# Mutating a minibinder against a Streptococcus uberis DnaA ATPase domain-containing protein

The target is the DnaA ATPase domain-containing protein of Streptococcus uberis, possibly a single domain of it.

Target sequence: MEIEKQYLSDTIFVHDGNRLAIRALEAIILKKMRFHPLIIHGKKGTGKSQLLKTAVKVIHEQNKFEFSSAESLKNYAYSEAYKIVLISAENLTKEILEILIFSDIKYVLIDDLQLLPKDSDIEEKLFLLNESGYIQLIATSNVEPRDLDICEKLKYQLNLGMVVNIIPEISN

Starting minibinder: SKEEKLLQKKVETVIEKGINLLRKEAPGLTEEELEEIEEEMAEEIQDLVENSTEDPPDIFPGAVSIAMSIAKRYIN

This is the structural model for those sequences.
């Protein structure tokens, strides 16, 4: 039984500017390839957030969780349901990251890494989450990971996986 | 009870994740040292479970905090 028969390429228009990002995501979804972490960067309006939302649907139609509160994430992490989390970086806290580290969640999708709160404890916990070995991290950013305002250890780690760019479709 | 079995399963997962984090982040620890740390995590989490008046979903973050606190002693 398949979770969803749709592929990303059936749901999102593929063009030269997003092809590599879509291929990387599909490789993770369909082939069990582990591009960990996967960082997708591009300027505002290139469709990064929509790509993450679409990936959530394709990965696990029945167990989607988009962050709404710490209480709802706590209850989701405690449940027995097989789990994927989509959350904006601006909503990350020490406590949320600890829950993610010690939970059964397999896919952690973080939107807008440039919005990560400036807090050394949050950066450390994100580093530990990424090192846990149990999750697939997929994240977006409006700048390249090297240009994020985060500690060098985390910046280095984010570059160890796959870093792909999205640019707009070129109309001609 | 079913609720007690779920909490026990989640506690076991928390401890397992804590030990695996240590294997990755503190590779100098021996298996004997990891067993001692695992026992400490289990004991402190068990004390939390036995002494808490909260419902199980509200105990879970406390177990996570204990495991993270203990693991942090050895990371860095």
């Amino acid at each position: 039984m398949e979770i969803e028969k749709q592929y990303l390429s059936d749901t999102i228009f593929v063009h030269d500017g997003n092809r590599l990002a879509i291929r990387a995501l599909e490789a993770i979804i369909l082939k069990k390839m582990r591009f960990h972490p996967l960082i997708i960067h591009g300027k505002k309006g290139t469709g990064k957030s929509q790509l993450l939302k679409t990936a959530v649907k394709v990965i696990h139609e029945q167990n989607k969780f988009e962050f709404s509160s710490a209480e709802s994430l706590k209850n989701y992490a405690y449940s027995e349901a097989y789990k994927i989390v989509l959350i904006s970086a601006e909503n990350l806290t020490k406590e949320i990251l600890e829950i993610l580290i010690f939970s059964d969640i397999k896919y952690v999708l973080i939107d807008d890494l440039q919005l990560l709160p400036k807090d050394s404890d949050i950066e450390e916990k994100l580093f530990l989450l990424n090192e846990s070995g149990y999750i697939q991290l997929i994240a977006t950013s409006n700048v390249e990971p090297r240009d994020l305002d985060i500690c060098e250890k985390l910046k280095y780690q984010l570059n160890l996986g796959m870093v792909v760019n999205i640019i707009p479709e070129i109309s001609n | 009870s079913k609720e007690e079995k779920l909490l026990q399963k989640k506690v076991e997962t928390v401890i397992e994740k804590g030990i695996n984090l240590l294997r990755k982040e503190a590779p100098g620890l021996t298996e004997e040292e990891l067993e001692e740390i695992e026992e400490e995590m289990a004991e402190e989490i068990q004390d939390l479970v036995e002494n808490s008046t909260e419902d199980p979903p509200d105990i879970f973050p406390g177990a996570v905090s204990i495991a993270m606190s203990i693991a942090k002693r050895y990371i860095n």

All structures and binding outcomes here are predicted by computation, not measured.

## Candidate 1: F60->M + M68->Y + K72->Y

The starting design is our reference, and these mutations all sit in its helix 3. F60 packs against target A77 and Y78, M68 lies on target E98, F102 and K125, and K72 forms a salt bridge with target E124.

Against the reference, this candidate likely loses heavily on binding. No reliable complex emerges. Removing a ring, adding bulk and giving up a charge pair could each hurt, and we cannot separate them.

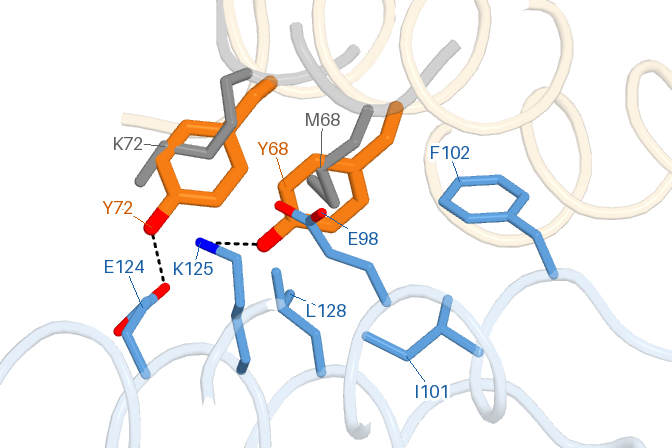
M68->Y and K72->Y near target E98, F102, E124 and K125, with old side chains gray, new ones orange and target residues blue. In every panel, a dashed line is a polar contact in that particular model; the discussion ignores those that don't recur across predictions.

## Candidate 2: F60->A

Here only F60 changes, trading the ring that meets target A77 and Y78 for a methyl group.

Predicted affinity falls far below the reference, and the binder has no convincing placement. Alanine probably leaves too little surface to cover this patch.

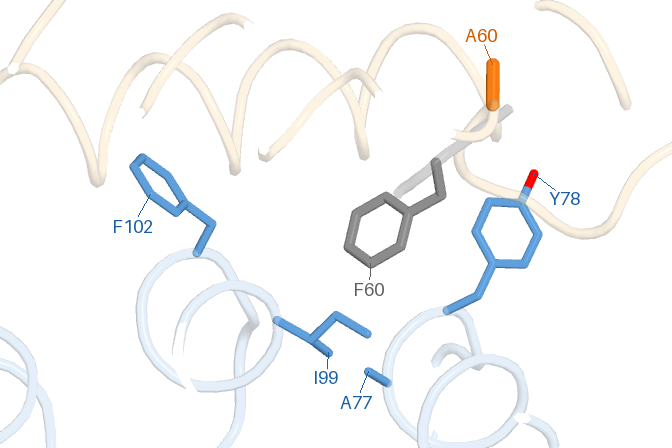
F60->A laid onto the reference pose, beside target A77, Y78, I99 and F102.

## Candidate 3: K10->W + K17->W

In helix 1, K10 rests on target Y78, hydrogen-bonds to the S79 backbone and pairs with D104. Binder K17 lies on target F102 and hydrogen-bonds to the S103 backbone.

Next to the reference, the variant is predicted to bind much worse, with no dependable pose. Lysine offers a flexible, greasy stem with a charged tip, which a rigid indole probably cannot replace at one or both sites.

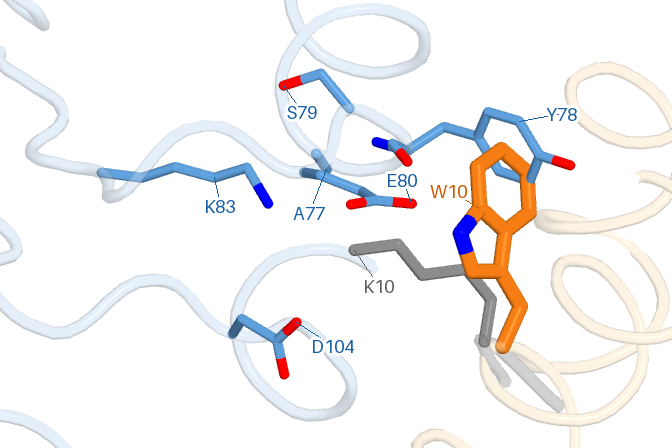
K10->W laid onto the reference pose, near target Y78, S79, K83 and D104.

## Candidate 4: K5->E

K5, early in helix 1, has no persistent contact with the target.

Reversing its charge likely ties with the reference on binding. The glutamate finds no partner either, which presumably explains the indifference. We keep K5.

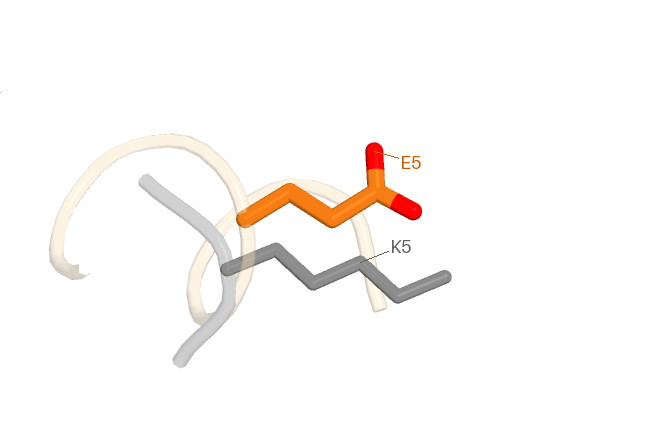
K5->E, with no target residue near enough to draw.

## Candidate 5: V14->A + N76->R

V14 in helix 1 packs against target F102, while the binder's terminal N76 only grazes target E124.

Computed affinity drops sharply relative to the reference, and the pose becomes uncertain. Thinner hydrophobic cover over target F102 is a plausible cause, although the arginine may share the blame.

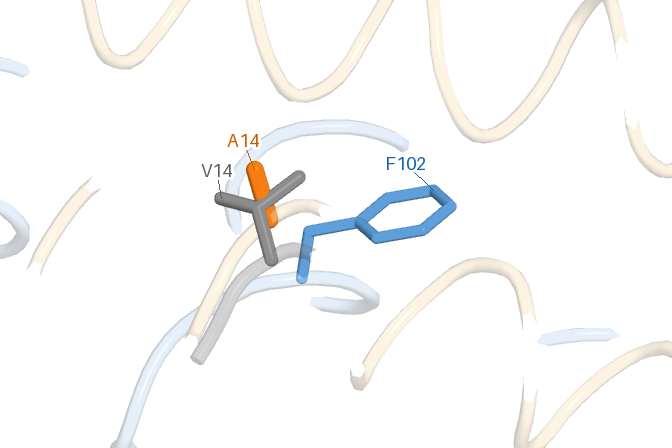
V14->A laid onto the reference pose, next to target F102.

## Candidate 6: K17->R + D55->P

K17 touches target F102 and the S103 backbone. D55 sits in the binder loop before helix 3, without a regular target partner.

This variant is predicted to bind better than the reference. R17 keeps the lysine's contacts and also packs on target Y134, despite approaching the positive K106. Its broad guanidinium seems suited to aromatic rings and backbone carbonyls. P55 stays clear of the target but might stiffen the loop, so either could contribute. Both enter the new reference.

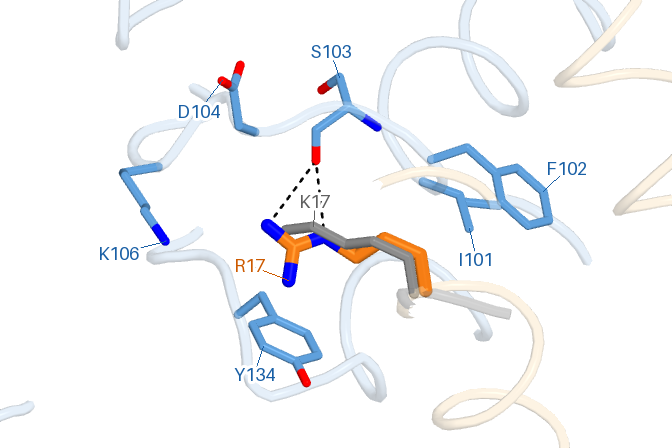
K17->R among target I101, F102, S103, D104, K106 and Y134.

## Candidate 7: T13->Y + M68->K

T13 in helix 1 skims target F102, S103 and D104, and M68 packs on target E98 and F102.

Against the reference, the pair likely loses by a wide margin, leaving no trustworthy binding mode. Tyrosine may crowd the target's loop, or lysine may bring charge onto a partly hydrophobic surface.

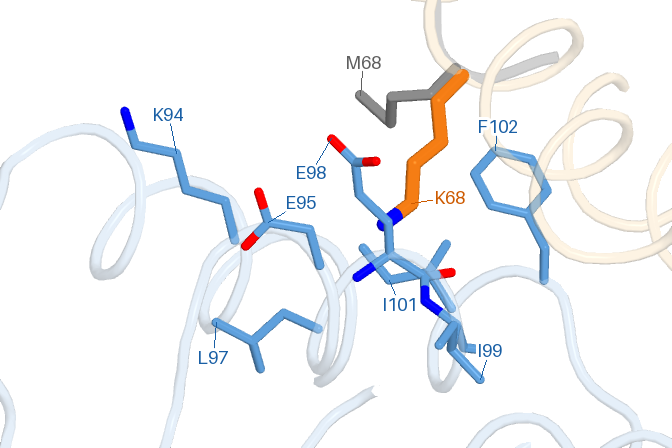
M68->K laid onto the reference pose, near target E98, I99, I101 and F102.

## Candidate 8: F60->A

This mutation now goes into the reference carrying R17 and P55, where F60 still covers target A77 and Y78.

Predicted affinity is greatly decreased. A pose is found this time, with A60 touching target Y78 but not A77. Binder P57 and the backbone of L7 also release target Y78, suggesting that the phenyl ring supports its neighbours' contacts.

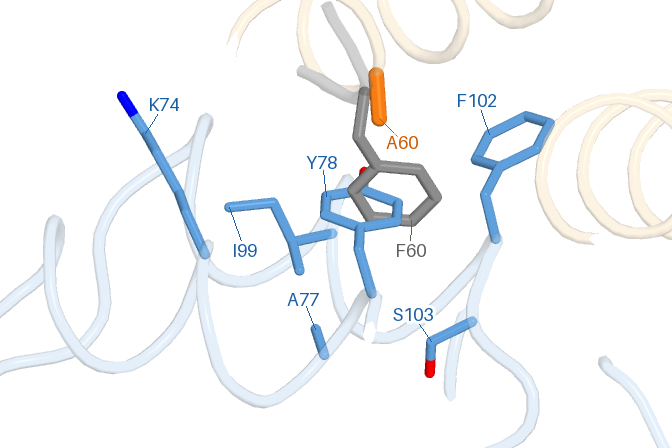
F60->A with target K74, A77, Y78, I99, F102 and S103.

## Candidate 9: E25->I + P56->A + K72->E

E25 in helix 1 packs on target L128, close to the like-charged E131. In helix 3, P56 touches target Y78 and K72 pairs with target E124.

Next to the reference, the variant is expected to bind better. I25 packs against target E131, A56 retains target Y78, and E72 pairs with target K125, albeit near the acidic E98 and D121. Binder R17 gains a hydrogen bond to target Y134, and binder I75 reaches target L128. Relieved repulsion at position 25 may help, but no mutation is isolated. All three are carried forward.

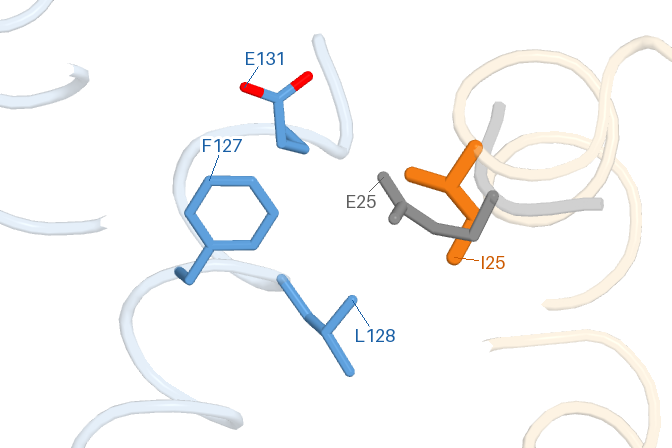
E25->I beside target F127, L128 and E131.

## Candidate 10: F60->A

In the updated reference, F60 again lies against target A77 and Y78.

The alanine likely loses on binding, clearly though less severely than before. A60 keeps only target Y78, and helix 1 loses its L6, L7 and K10 links to target E80, Y78 and D104, respectively. New contacts between binder N20 and target Y134 apparently do not compensate.

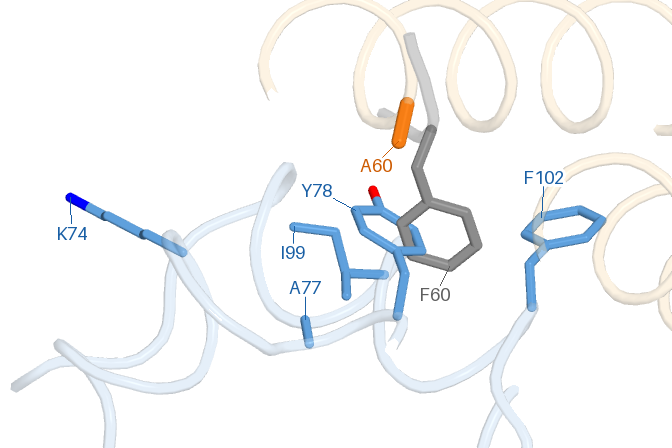
F60->A near target K74, A77, Y78, I99 and F102.

## Candidate 11: P61->V

P61, within helix 3, packs against target K74.

With valine here, computed affinity rises above the reference. V61 holds target K74 and adds I99, while binder P57 and D58 settle against that same lysine. The branched side chain probably fills the space better, and restoring a backbone NH may steady the helix. This single mutation earns the credit and joins the reference.

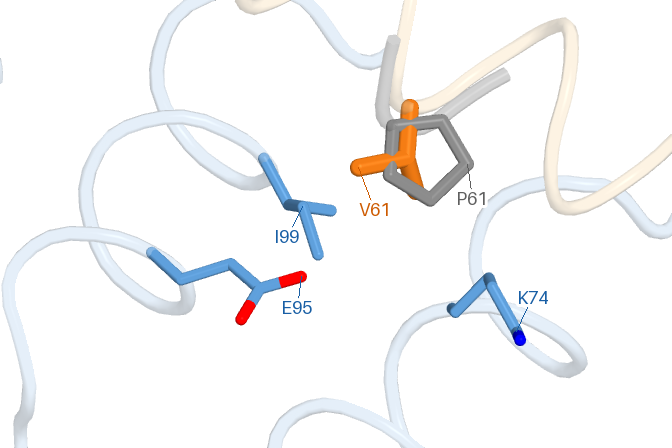
V61 replacing P61, by target K74, E95 and I99.

## Candidate 12: A56->S

A56, at the start of helix 3, rests on target Y78.

The serine variant is predicted to bind about as well as the reference. S56 only brushes the tyrosine, and the backbone hydrogen bond from binder L7 disappears. With proline, alanine and serine all accommodated, this side chain seems peripheral. A56 stays.

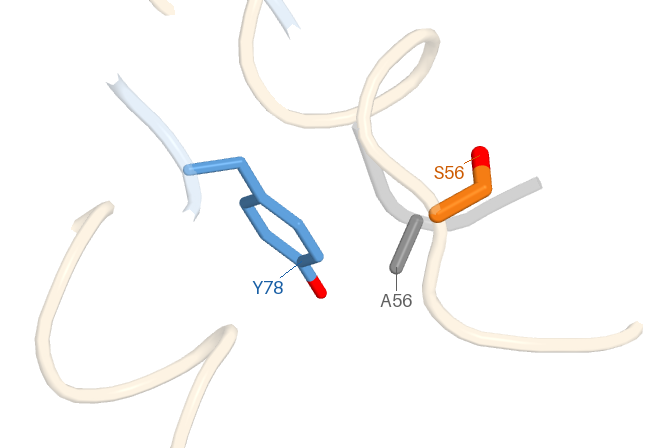
A56->S next to target Y78.

## Candidate 13: E3->Y + L21->F

Both sit in helix 1, where E3 scarcely reaches target Y78 and L21 packs on target S132.

Against the reference, this candidate likely loses on binding. Y3 remains marginal, while F21 touches target I101 and L128 as well as S132. Those added contacts do not explain the decline.

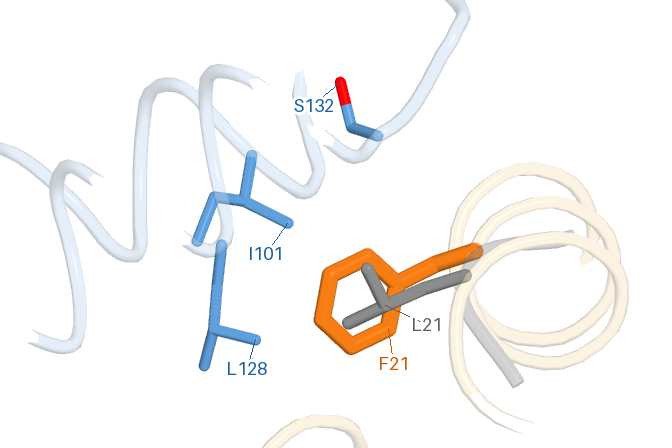
L21->F among target I101, L128 and S132.

## Candidate 14: D58->L + M68->I

In helix 3, D58 forms a salt bridge with target K74, near the acidic E71. Binder M68 spans target E98, F102, K125 and L128.

Predicted affinity falls well below the reference. L58 hardly meets target K74, binder P57 slips off it, and I68 no longer reaches target L128. The missing charge pair, the shorter reach of isoleucine, or both could be responsible.

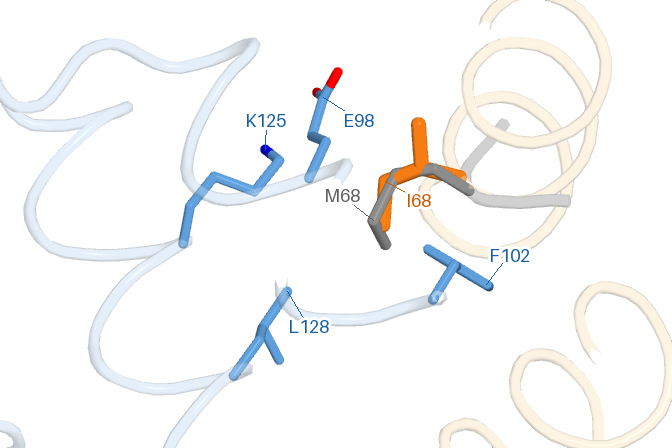
M68->I near target E98, F102, K125 and L128.

## Candidate 15: V14->I + E72->K

V14 packs on target F102, and E72 pairs with target K125 while lying close to E98.

Next to the reference, the variant is expected to bind about equally well. I14 maintains the packing, and K72 pairs instead with target D121 and E124. This patch carries both charges, so it plausibly accepts either sign. Neither mutation is kept.

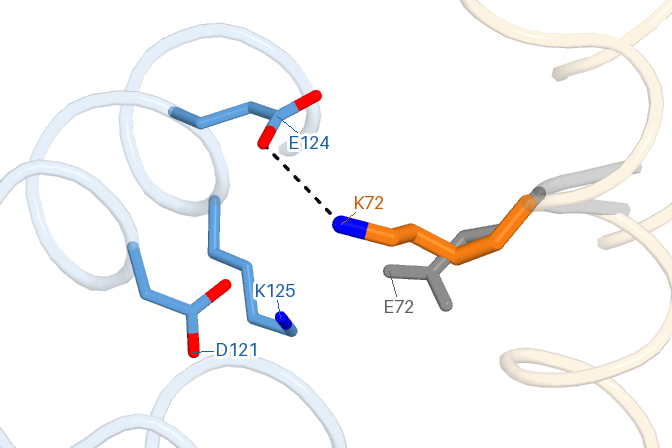
E72->K with target D121, E124 and K125.

## Candidate 16: I25->E + M68->W

I25 now packs on target L128, which M68 also contacts along with target E98, F102 and K125.

Against the reference, the pair likely ties on binding. W68 covers the same residues as methionine, so there appears to be room for bulk. E25 keeps target L128 but again faces E131, and binder E72 loses its salt bridge. Opposing effects could be cancelling, and the reference stands.

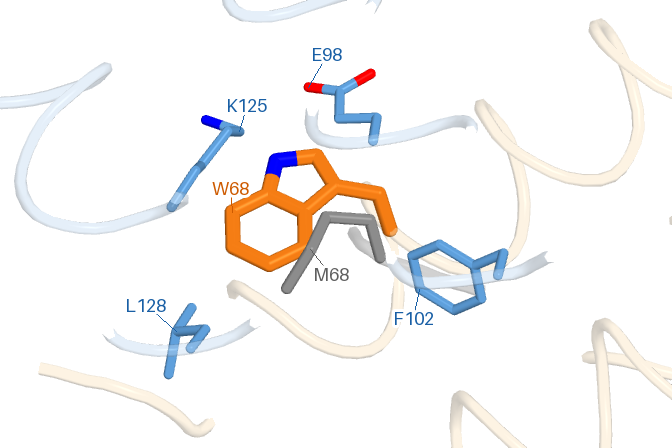
M68->W against target E98, F102, K125 and L128.

## The resulting design

The best design is candidate 11, carrying K17->R + E25->I + D55->P + P56->A + P61->V + K72->E. Its modelled interface is confident, and it is predicted to bind far better than the start.

Final sequence: SKEEKLLQKKVETVIERGINLLRKIAPGLTEEELEEIEEEMAEEIQDLVENSTEPAPDIFVGAVSIAMSIAERYIN

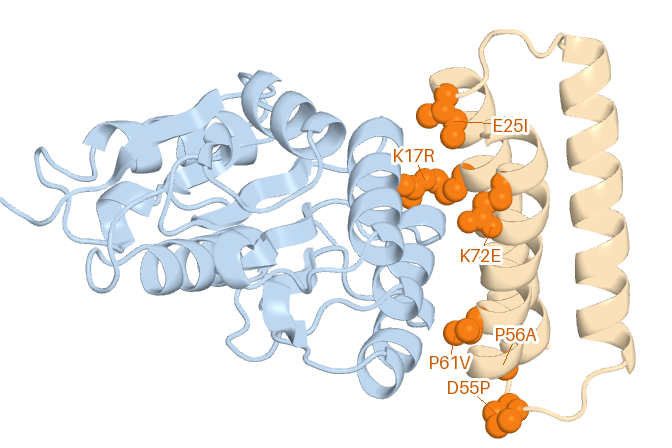
The final complex, with the target pale blue, the binder pale orange and side chains that differ from the start as orange spheres.

## What this target wants

The predictions favor hydrophobic cover from binder helices 1 and 3 around target Y78 and F102. The firmest evidence is for phenylalanine at binder position 60, against target A77 and Y78, and for valine over proline at 61, against target K74 and I99. Combined mutations suggest valine or isoleucine at 14 on target F102, and a long, largely nonpolar side chain at 68, methionine or tryptophan, that reaches target L128.

Around this core, the favored design places binder K10 by target D104, R17 between the target's S103 backbone and Y134, and D58 against target K74. Binder positions 5 and 56 look permissive, and 72 appears to take either charge.

Above all, avoid shrinking binder F60. Be wary too of alanine at 14, tryptophan at 10 or 17, phenylalanine at 21, leucine at 58, and lysine, isoleucine or tyrosine at 68, though each was predicted to weaken binding only in combination with other mutations.